User: Here is the target, an ABM domain-containing protein from Actinomycetota: MFCVISQWTATEDLSDELEATVQNAFVPGIMALGAVSVHFVETDERSMQVVTVYPDEETANVAREKQEAIRAQAVDQMPVQYVGEVRGRVFANG

And here is the starting nanobody: QVQLVESGGGLVQAEGSLRLSCLVSGDIDDIFWMGWYRQAPGKQREFVARIFSNDYIQYADSVRGRFTISKDNSKKTLYLQMGSLQPEDTAVYYCRLWADGDYWGQGTQVTVSS

The two are predicted to dock like this:
């Protein structure tokens, strides 16, 4: 398994409508790239991480350009900013 | 080269209906969403409706219940069925598509007379 963790900040509080957009459009969009799971995690006030788990590094690499395009859509549609990402092998999981 | 061509605009009386079409031509894969925006004279361009690749749909509050967005993937065509039209709906309507980039059509004029 291989994980991509991206860091985000919000420029205003997230509305229920924006959370619904994430759940109903962005989650399915990322899952369609071959992810095993994706989690949008509020880590602090106006700080968030998106944790995407892929079955292997090859799948994550193939998905990279499309995932980056989806991120650009989030910036266009939501009051958020992309900070960066880290990528790594999942060496233990439950 | 990707092109978006709108059609179906025109003059219609208030409370009337109109159907817009947007034909997508060129090689494009992995469309994330397609949608409609509009710009009335002297105003900023505003969101009207969009449909995601998984068929999730969003509408602006001002058109919810009156407009219906749909697509036909086999014809590479996006539609906007506009009902109960009011003079305030008068605008140039633009097709927009997001995939590997951001694409806009040239616009089609809709004029709603009282």
């Amino acid at each position: 398994m291989f994980c991509v963790i991206s860091q985000w900040t919000a420029t205003e509080d997230l509305s229920d409508e924006l959370e619904a957009t994430v759940q109903n459009a962005f989650v399915p969009g990322i899952m369609a790239l071959g992810a095993v799971s994706v989690h949008f995690v509020e880590t602090d006030e106006r700080s968030m991480q998106v944790v995407t788990v892929y079955p292997d590094e090859e799948t994550a690499n193939v998905a990279r350009e499309k995932q980056e395009a989806i991120r650009a859509q989030a910036v266009d549609q939501m009051p958020v900013q992309y900070v960066g990402e880290v990528r790594g092998r999942v060496f233990a999981n439950g | 080269q990707v092109q978006l061509v709108e059609s179906g605009g025109g003059l219609v009386q208030a409370e009337g209906s109109l159907r817009l079409s947007c034909l997508v031509s060129g090689d494009i894969d992995d469309i994330f969403w397609m949608g409609w925006y509009r710009q009335a004279p002297g105003k900023q361009r505003e969101f009207v409706a969009r449909i995601f690749s998984n068929d999730y749909i969003q509408y602006a509050d001002s058109v919810r219940g009156r407009f219906t967005i749909s697509k036909d993937n086999s014809k590479k065509t996006l539609y906007l069925q506009m009902g109960s039209l009011q003079p305030e709906d008068t605008a140039v309507y633009y097709c927009r598509l997001w995939a590997d980039g951001d694409y806009w059509g040239q616009g089609t004029q809709v004029t709603v007379s009282s």

How does it sit?

Advisor: It lies against the target's helices. In CDR1, Asp30 pairs with the target's Lys66, while Phe32 and Trp33 meet Gln73. CDR2 touches Thr21, Asn24, Ala25 and Gln77, and CDR3 reaches Ala69, Ala72, Gln73 and Asp76. Numbering runs sequentially along each chain, without an antibody scheme. All structures and effects discussed here are a structural model's predictions, plausible but never measured.

User: What does the binder mutation Gln58Asn do?

Advisor: Gln58, in CDR2, hydrogen-bonds to the target's Thr21. Shortening it is expected to enhance affinity. Asn58 keeps that bond, and the binder's Phe52 and Tyr56 now reach Thr21 too, although Trp98 loses its backbone bond to Ala69. The shorter amide may let CDR2 settle closer. This becomes the parent sequence, the running best on which the next step builds.

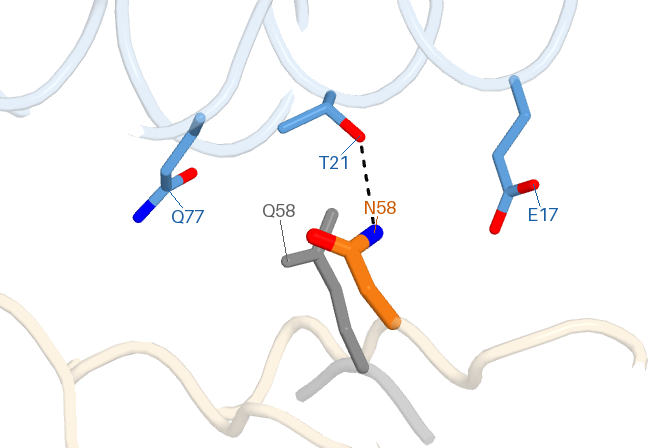
Gln58Asn, with the old side chain in gray, the new in orange, and the target's Glu17, Thr21 and Gln77 in blue. These views use one predicted model apiece and draw its polar contacts as dashes; the text follows the consensus of the predictions, so the two can differ.

User: And Tyr56Thr, nearby in CDR2?

Advisor: Tyr56 lies across the target's Ala20, Thr21 and Asn24. With threonine, the nanobody is far less likely to bind, by the model. No reliable placement emerges, perhaps because threonine cannot cover the same stretch of helix. Tyr56 stays.

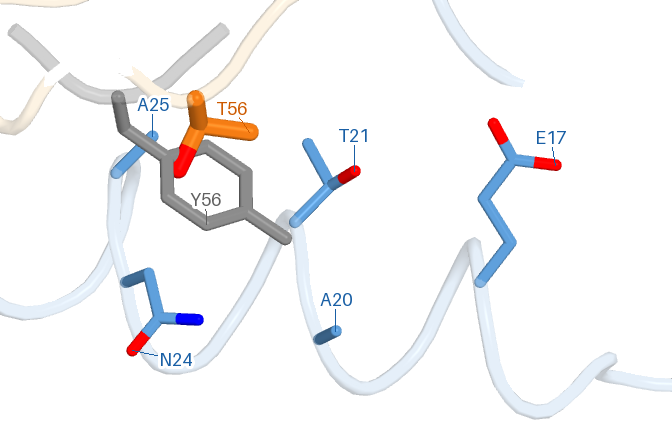
Tyr56Thr beside the target's Ala20, Thr21, Asn24 and Ala25.

User: What about Asn54Ser?

Advisor: Asn54, also in CDR2, hydrogen-bonds to the backbone of the target's Asn24. The mutation is computed to be favorable and is carried forward. Serine preserves the bond and adds contact with Pro28, suggesting that a smaller side chain fits better. Elsewhere, the binder's Arg96 loses its salt bridge to Asp76.

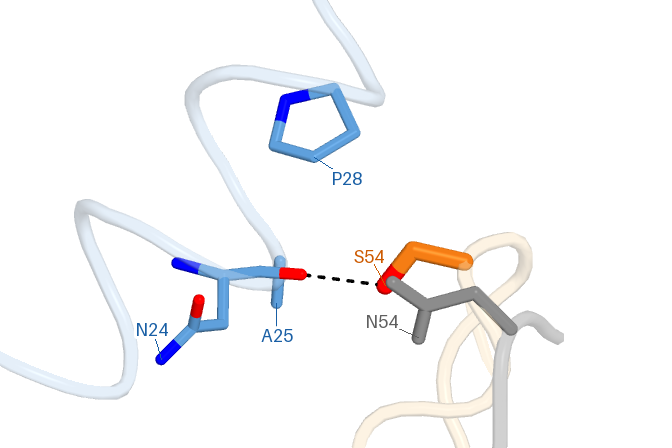
Asn54Ser with the target's Asn24, Ala25 and Pro28.

User: How does Trp98Phe fare in CDR3?

Advisor: Trp98 rests against the target's Ala72 and Gln73, and began with that bond to Ala69. Phenylalanine is expected to enhance affinity and joins the parent sequence. Its ring cannot donate the bond but touches Ala69 and Gln73. The binder's Phe32 gains Gly29, and Arg96 regains Asp76. A compact ring probably sits more easily here.

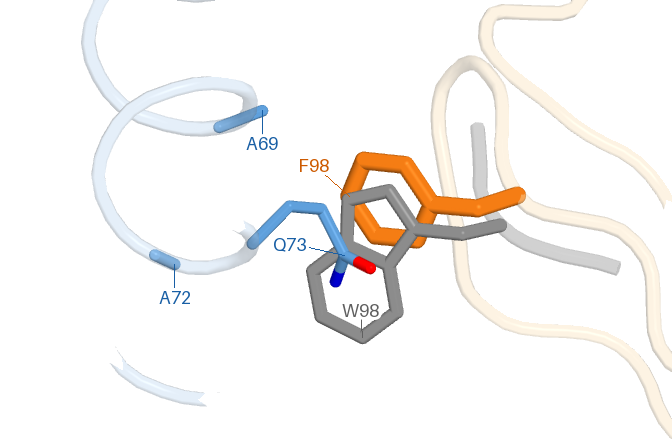
Trp98Phe with the target's Ala69, Ala72 and Gln73.

User: Arg96, in CDR3, has that salt bridge to the target's Asp76. What happens with Arg96Gln?

Advisor: A large reduction in affinity is expected, so arginine stays. Neutral glutamine finds no lasting partner, and the binder's Trp33 loses its hydrogen bond to Gln73 while Phe32 slips off that residue. The cost may therefore extend beyond the missing charge to the seating of CDR1.

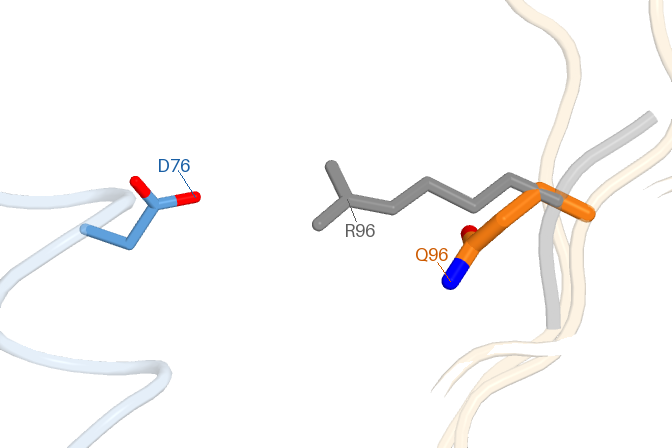
Arg96Gln near the target's Asp76.

User: What does Tyr56Ser do?

Advisor: The tyrosine now spans the target's Ala20, Thr21, Asn24 and Ala25. Serine is computed to be strongly unfavorable and is dropped. It makes no consistent contact, so a hydroxyl alone seems no substitute for the ring.

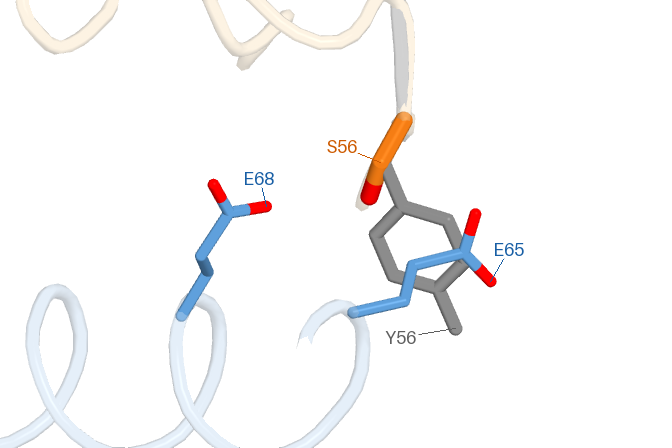
Tyr56Ser, with the old binder overlaid on the new pose and the target's Glu65 and Glu68 drawn.

User: And Phe32Leu in CDR1?

Advisor: Phe32 nestles among the target's Ala25, Phe26, Gly29, Ile70 and Gln73. By the model, the leucine variant is much less likely to bind. It reaches only Ile70, suggesting that hydrophobicity without the ring's size and shape is insufficient. The parent sequence stands.

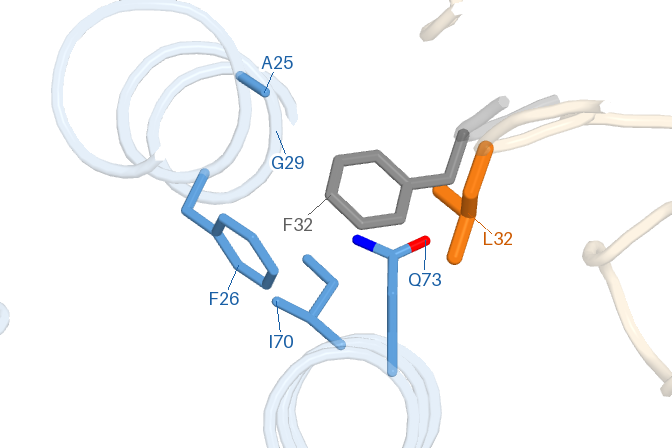
Phe32Leu among the target's Ala25, Phe26, Gly29, Ile70 and Gln73.

User: Ser54 bonds to the target's Asn24 backbone and touches Pro28. What about Ser54Ile?

Advisor: That is expected to reduce affinity sharply. Isoleucine touches both residues but has no side-chain hydrogen-bond donor, and its branched bulk may crowd the site. Serine remains.

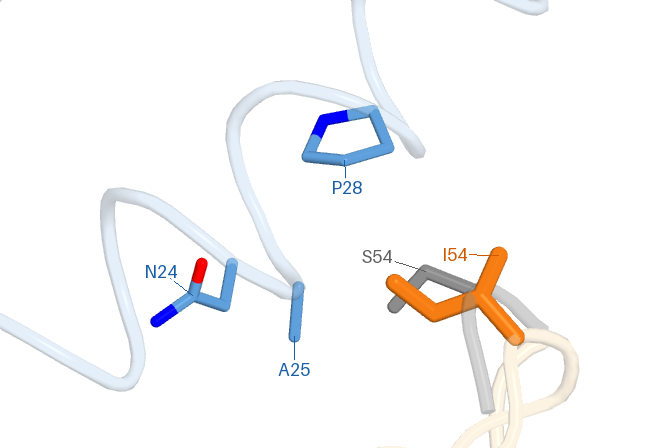
Ser54Ile with the target's Asn24, Ala25 and Pro28.

User: How about Tyr56Val, replacing the ring that runs from the target's Ala20 to Ala25?

Advisor: Valine is computed to be unfavorable, though less severely than serine or threonine. It holds Asn24 and Ala25 but gives up Ala20 and Thr21, so it appears to replace only part of the ring's surface. Tyrosine is retained.

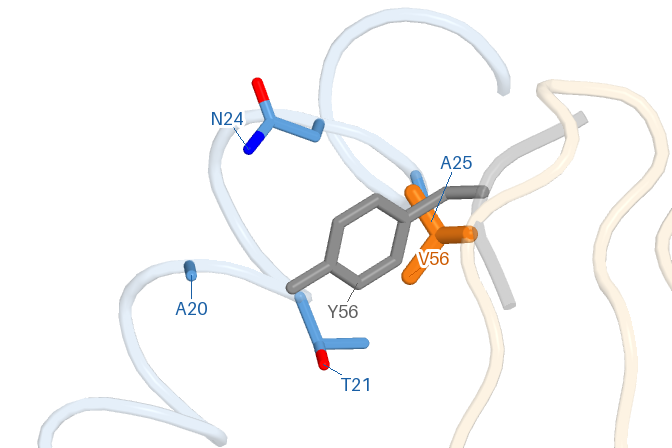
Tyr56Val with the target's Ala20, Thr21, Asn24 and Ala25.

User: What does Phe32Ser do to the ring's site around the target's Phe26 and Ile70?

Advisor: Binding becomes far less likely, by the model, which cannot place this nanobody with confidence. A small polar side chain presumably leaves that mostly nonpolar site unfilled. The mutation is discarded.

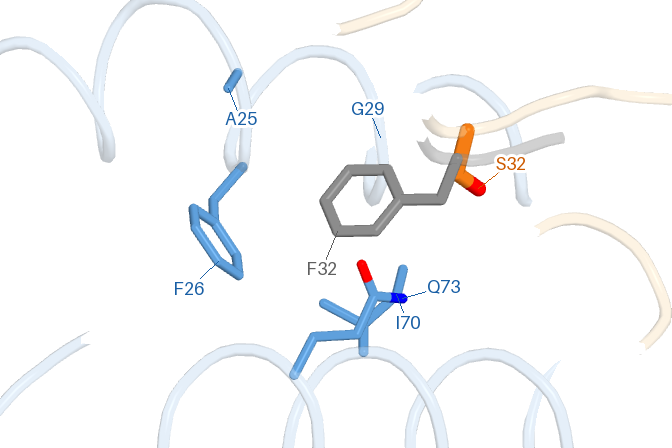
Phe32Ser among the target's Ala25, Phe26, Gly29, Ile70 and Gln73.

User: And Asp30Trp?

Advisor: Asp30, in CDR1, forms a salt bridge with the target's Lys66. Tryptophan is expected to enhance affinity and enters the parent sequence. It spreads over Leu33, Lys66, Ala69 and Ile70, and covering that largely nonpolar surface probably outweighs the charge pair. The binder's Arg96 also loses its bridge to Asp76, so that bridge alone seems not to explain arginine's value.

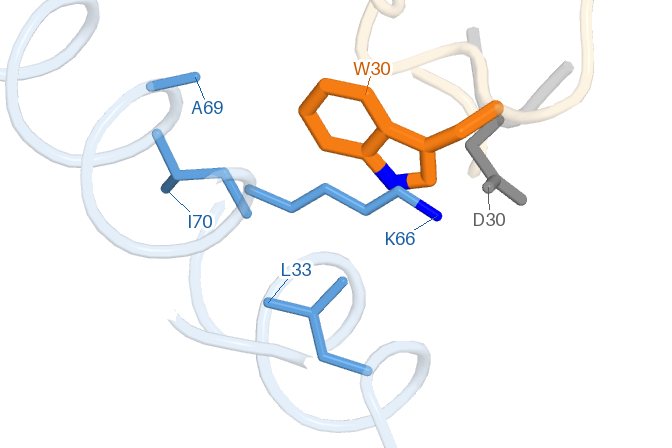
Asp30Trp with the target's Leu33, Lys66, Ala69 and Ile70.

User: Tyr56 still covers the target's Ala20, Thr21, Asn24 and Ala25. What about Tyr56Pro?

Advisor: Proline is computed to be highly unfavorable and is not kept. Like valine, it touches only Asn24 and Ala25, so these contacts don't explain its greater cost. Its constrained backbone may disturb CDR2.

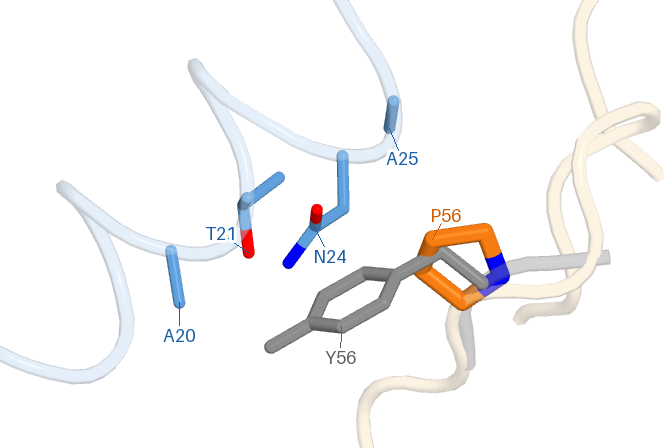
Tyr56Pro with the target's Ala20, Thr21, Asn24 and Ala25.

User: What happens with Phe52His?

Advisor: Phe52, in CDR2, sits against the target's Thr21, Ala25 and Phe26. Histidine is expected to reduce affinity greatly. It gains a hydrogen bond to the Ala25 backbone but loses Thr21 and Phe26, and the binder's Trp33 loses its bond to Gln73. The smaller, more polar ring seems to fill this spot poorly, and phenylalanine stays.

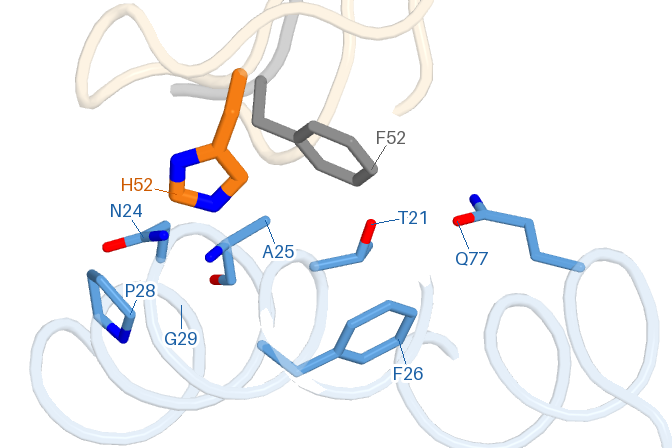
Phe52His with the target's Thr21, Ala25, Phe26 and neighboring residues.

User: And Ser54Thr, where serine meets the target's Asn24 backbone and Pro28?

Advisor: Threonine makes the nanobody less likely to bind, by the model, so serine stays. The bond and the Pro28 contact both survive, leaving the loss unexplained by contacts. As with isoleucine, branching near the backbone may fit badly.

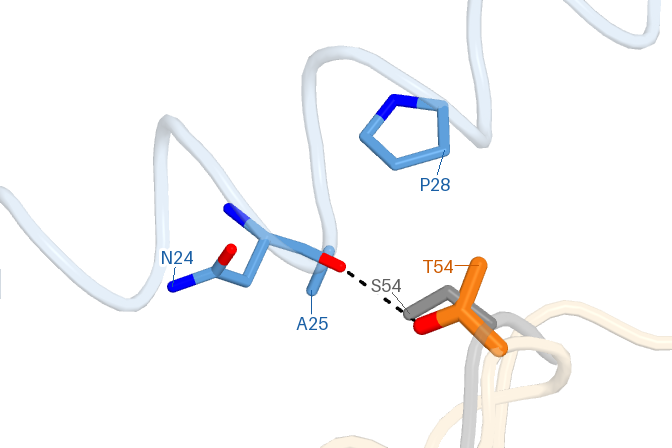
Ser54Thr with the target's Asn24, Ala25 and Pro28.

User: Phe52 touches the target's Thr21, Ala25 and Phe26. What does Phe52Tyr do?

Advisor: Affinity is expected to stay about the same. Tyrosine keeps those contacts and adds a hydrogen bond to Gln77, which may only repay the hydroxyl's lost bonds to water. The parent sequence keeps phenylalanine.

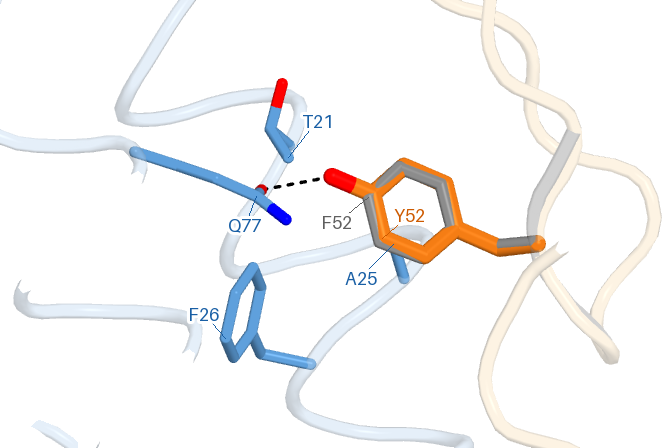
Phe52Tyr with the target's Thr21, Ala25, Phe26 and Gln77.

User: How about Phe32Thr?

Advisor: Phe32 now contacts the target's Phe26, Gly29, Ile70 and Gln73. Threonine is computed to be very unfavorable and is left out. No dependable binding arrangement appears, again suggesting that this site needs the large ring.

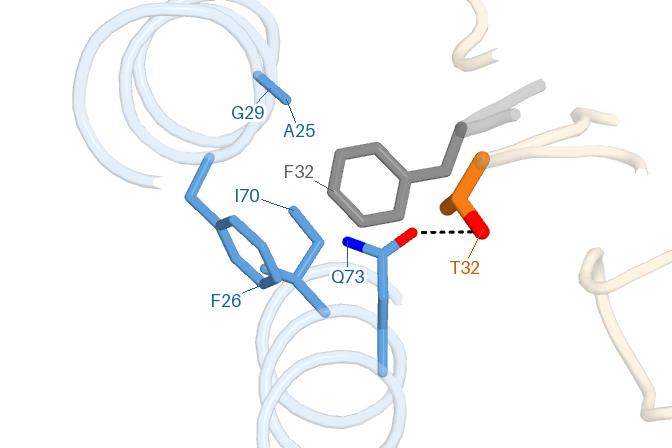
Phe32Thr among the target's Ala25, Phe26, Gly29, Ile70 and Gln73.

User: Which design comes out best overall?

Advisor: The one combining Asp30Trp, Asn54Ser, Gln58Asn and Trp98Phe: QVQLVESGGGLVQAEGSLRLSCLVSGDIDWIFWMGWYRQAPGKQREFVARIFSSDYINYADSVRGRFTISKDNSKKTLYLQMGSLQPEDTAVYYCRLFADGDYWGQGTQVTVSS

By the model, it is far more likely to bind than the starting design, and its interface is predicted with confidence.

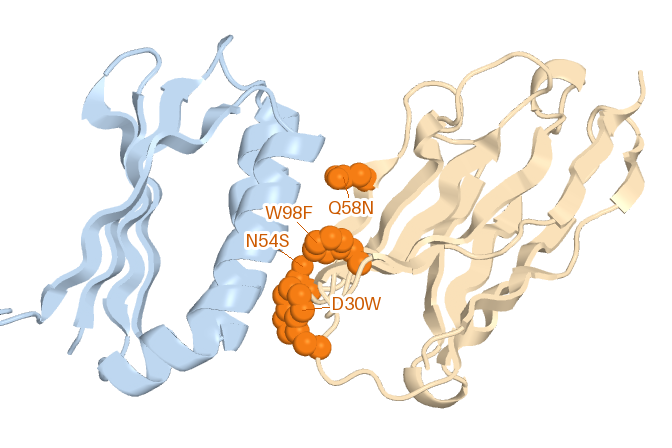
The final complex, with the target pale blue, the binder pale orange and the mutated side chains as orange spheres.

User: So what does this target want from a binder?

Advisor: The predictions favor aromatic side chains across its helices: Trp30 over the target's Leu33 and Ile70, Phe32 between Phe26 and Ile70, phenylalanine or tyrosine at 52 against Ala25 and Phe26, and Tyr56 along Ala20 to Ala25. At 98, facing Ala69 and Gln73, they prefer phenylalanine to tryptophan.

They also favor short polar side chains at binder positions 54 and 58, with serine bonding to the Asn24 backbone and asparagine to Thr21. Arg96 is preferred to glutamine even though its salt bridge comes and goes. Trp33 bonds to the target's Gln73, and the framework's Arg64 pairs with Glu17, but neither is tested by mutation.

They disfavor losing the ring at binder position 32 or 56, histidine at 52, and branched side chains at 54.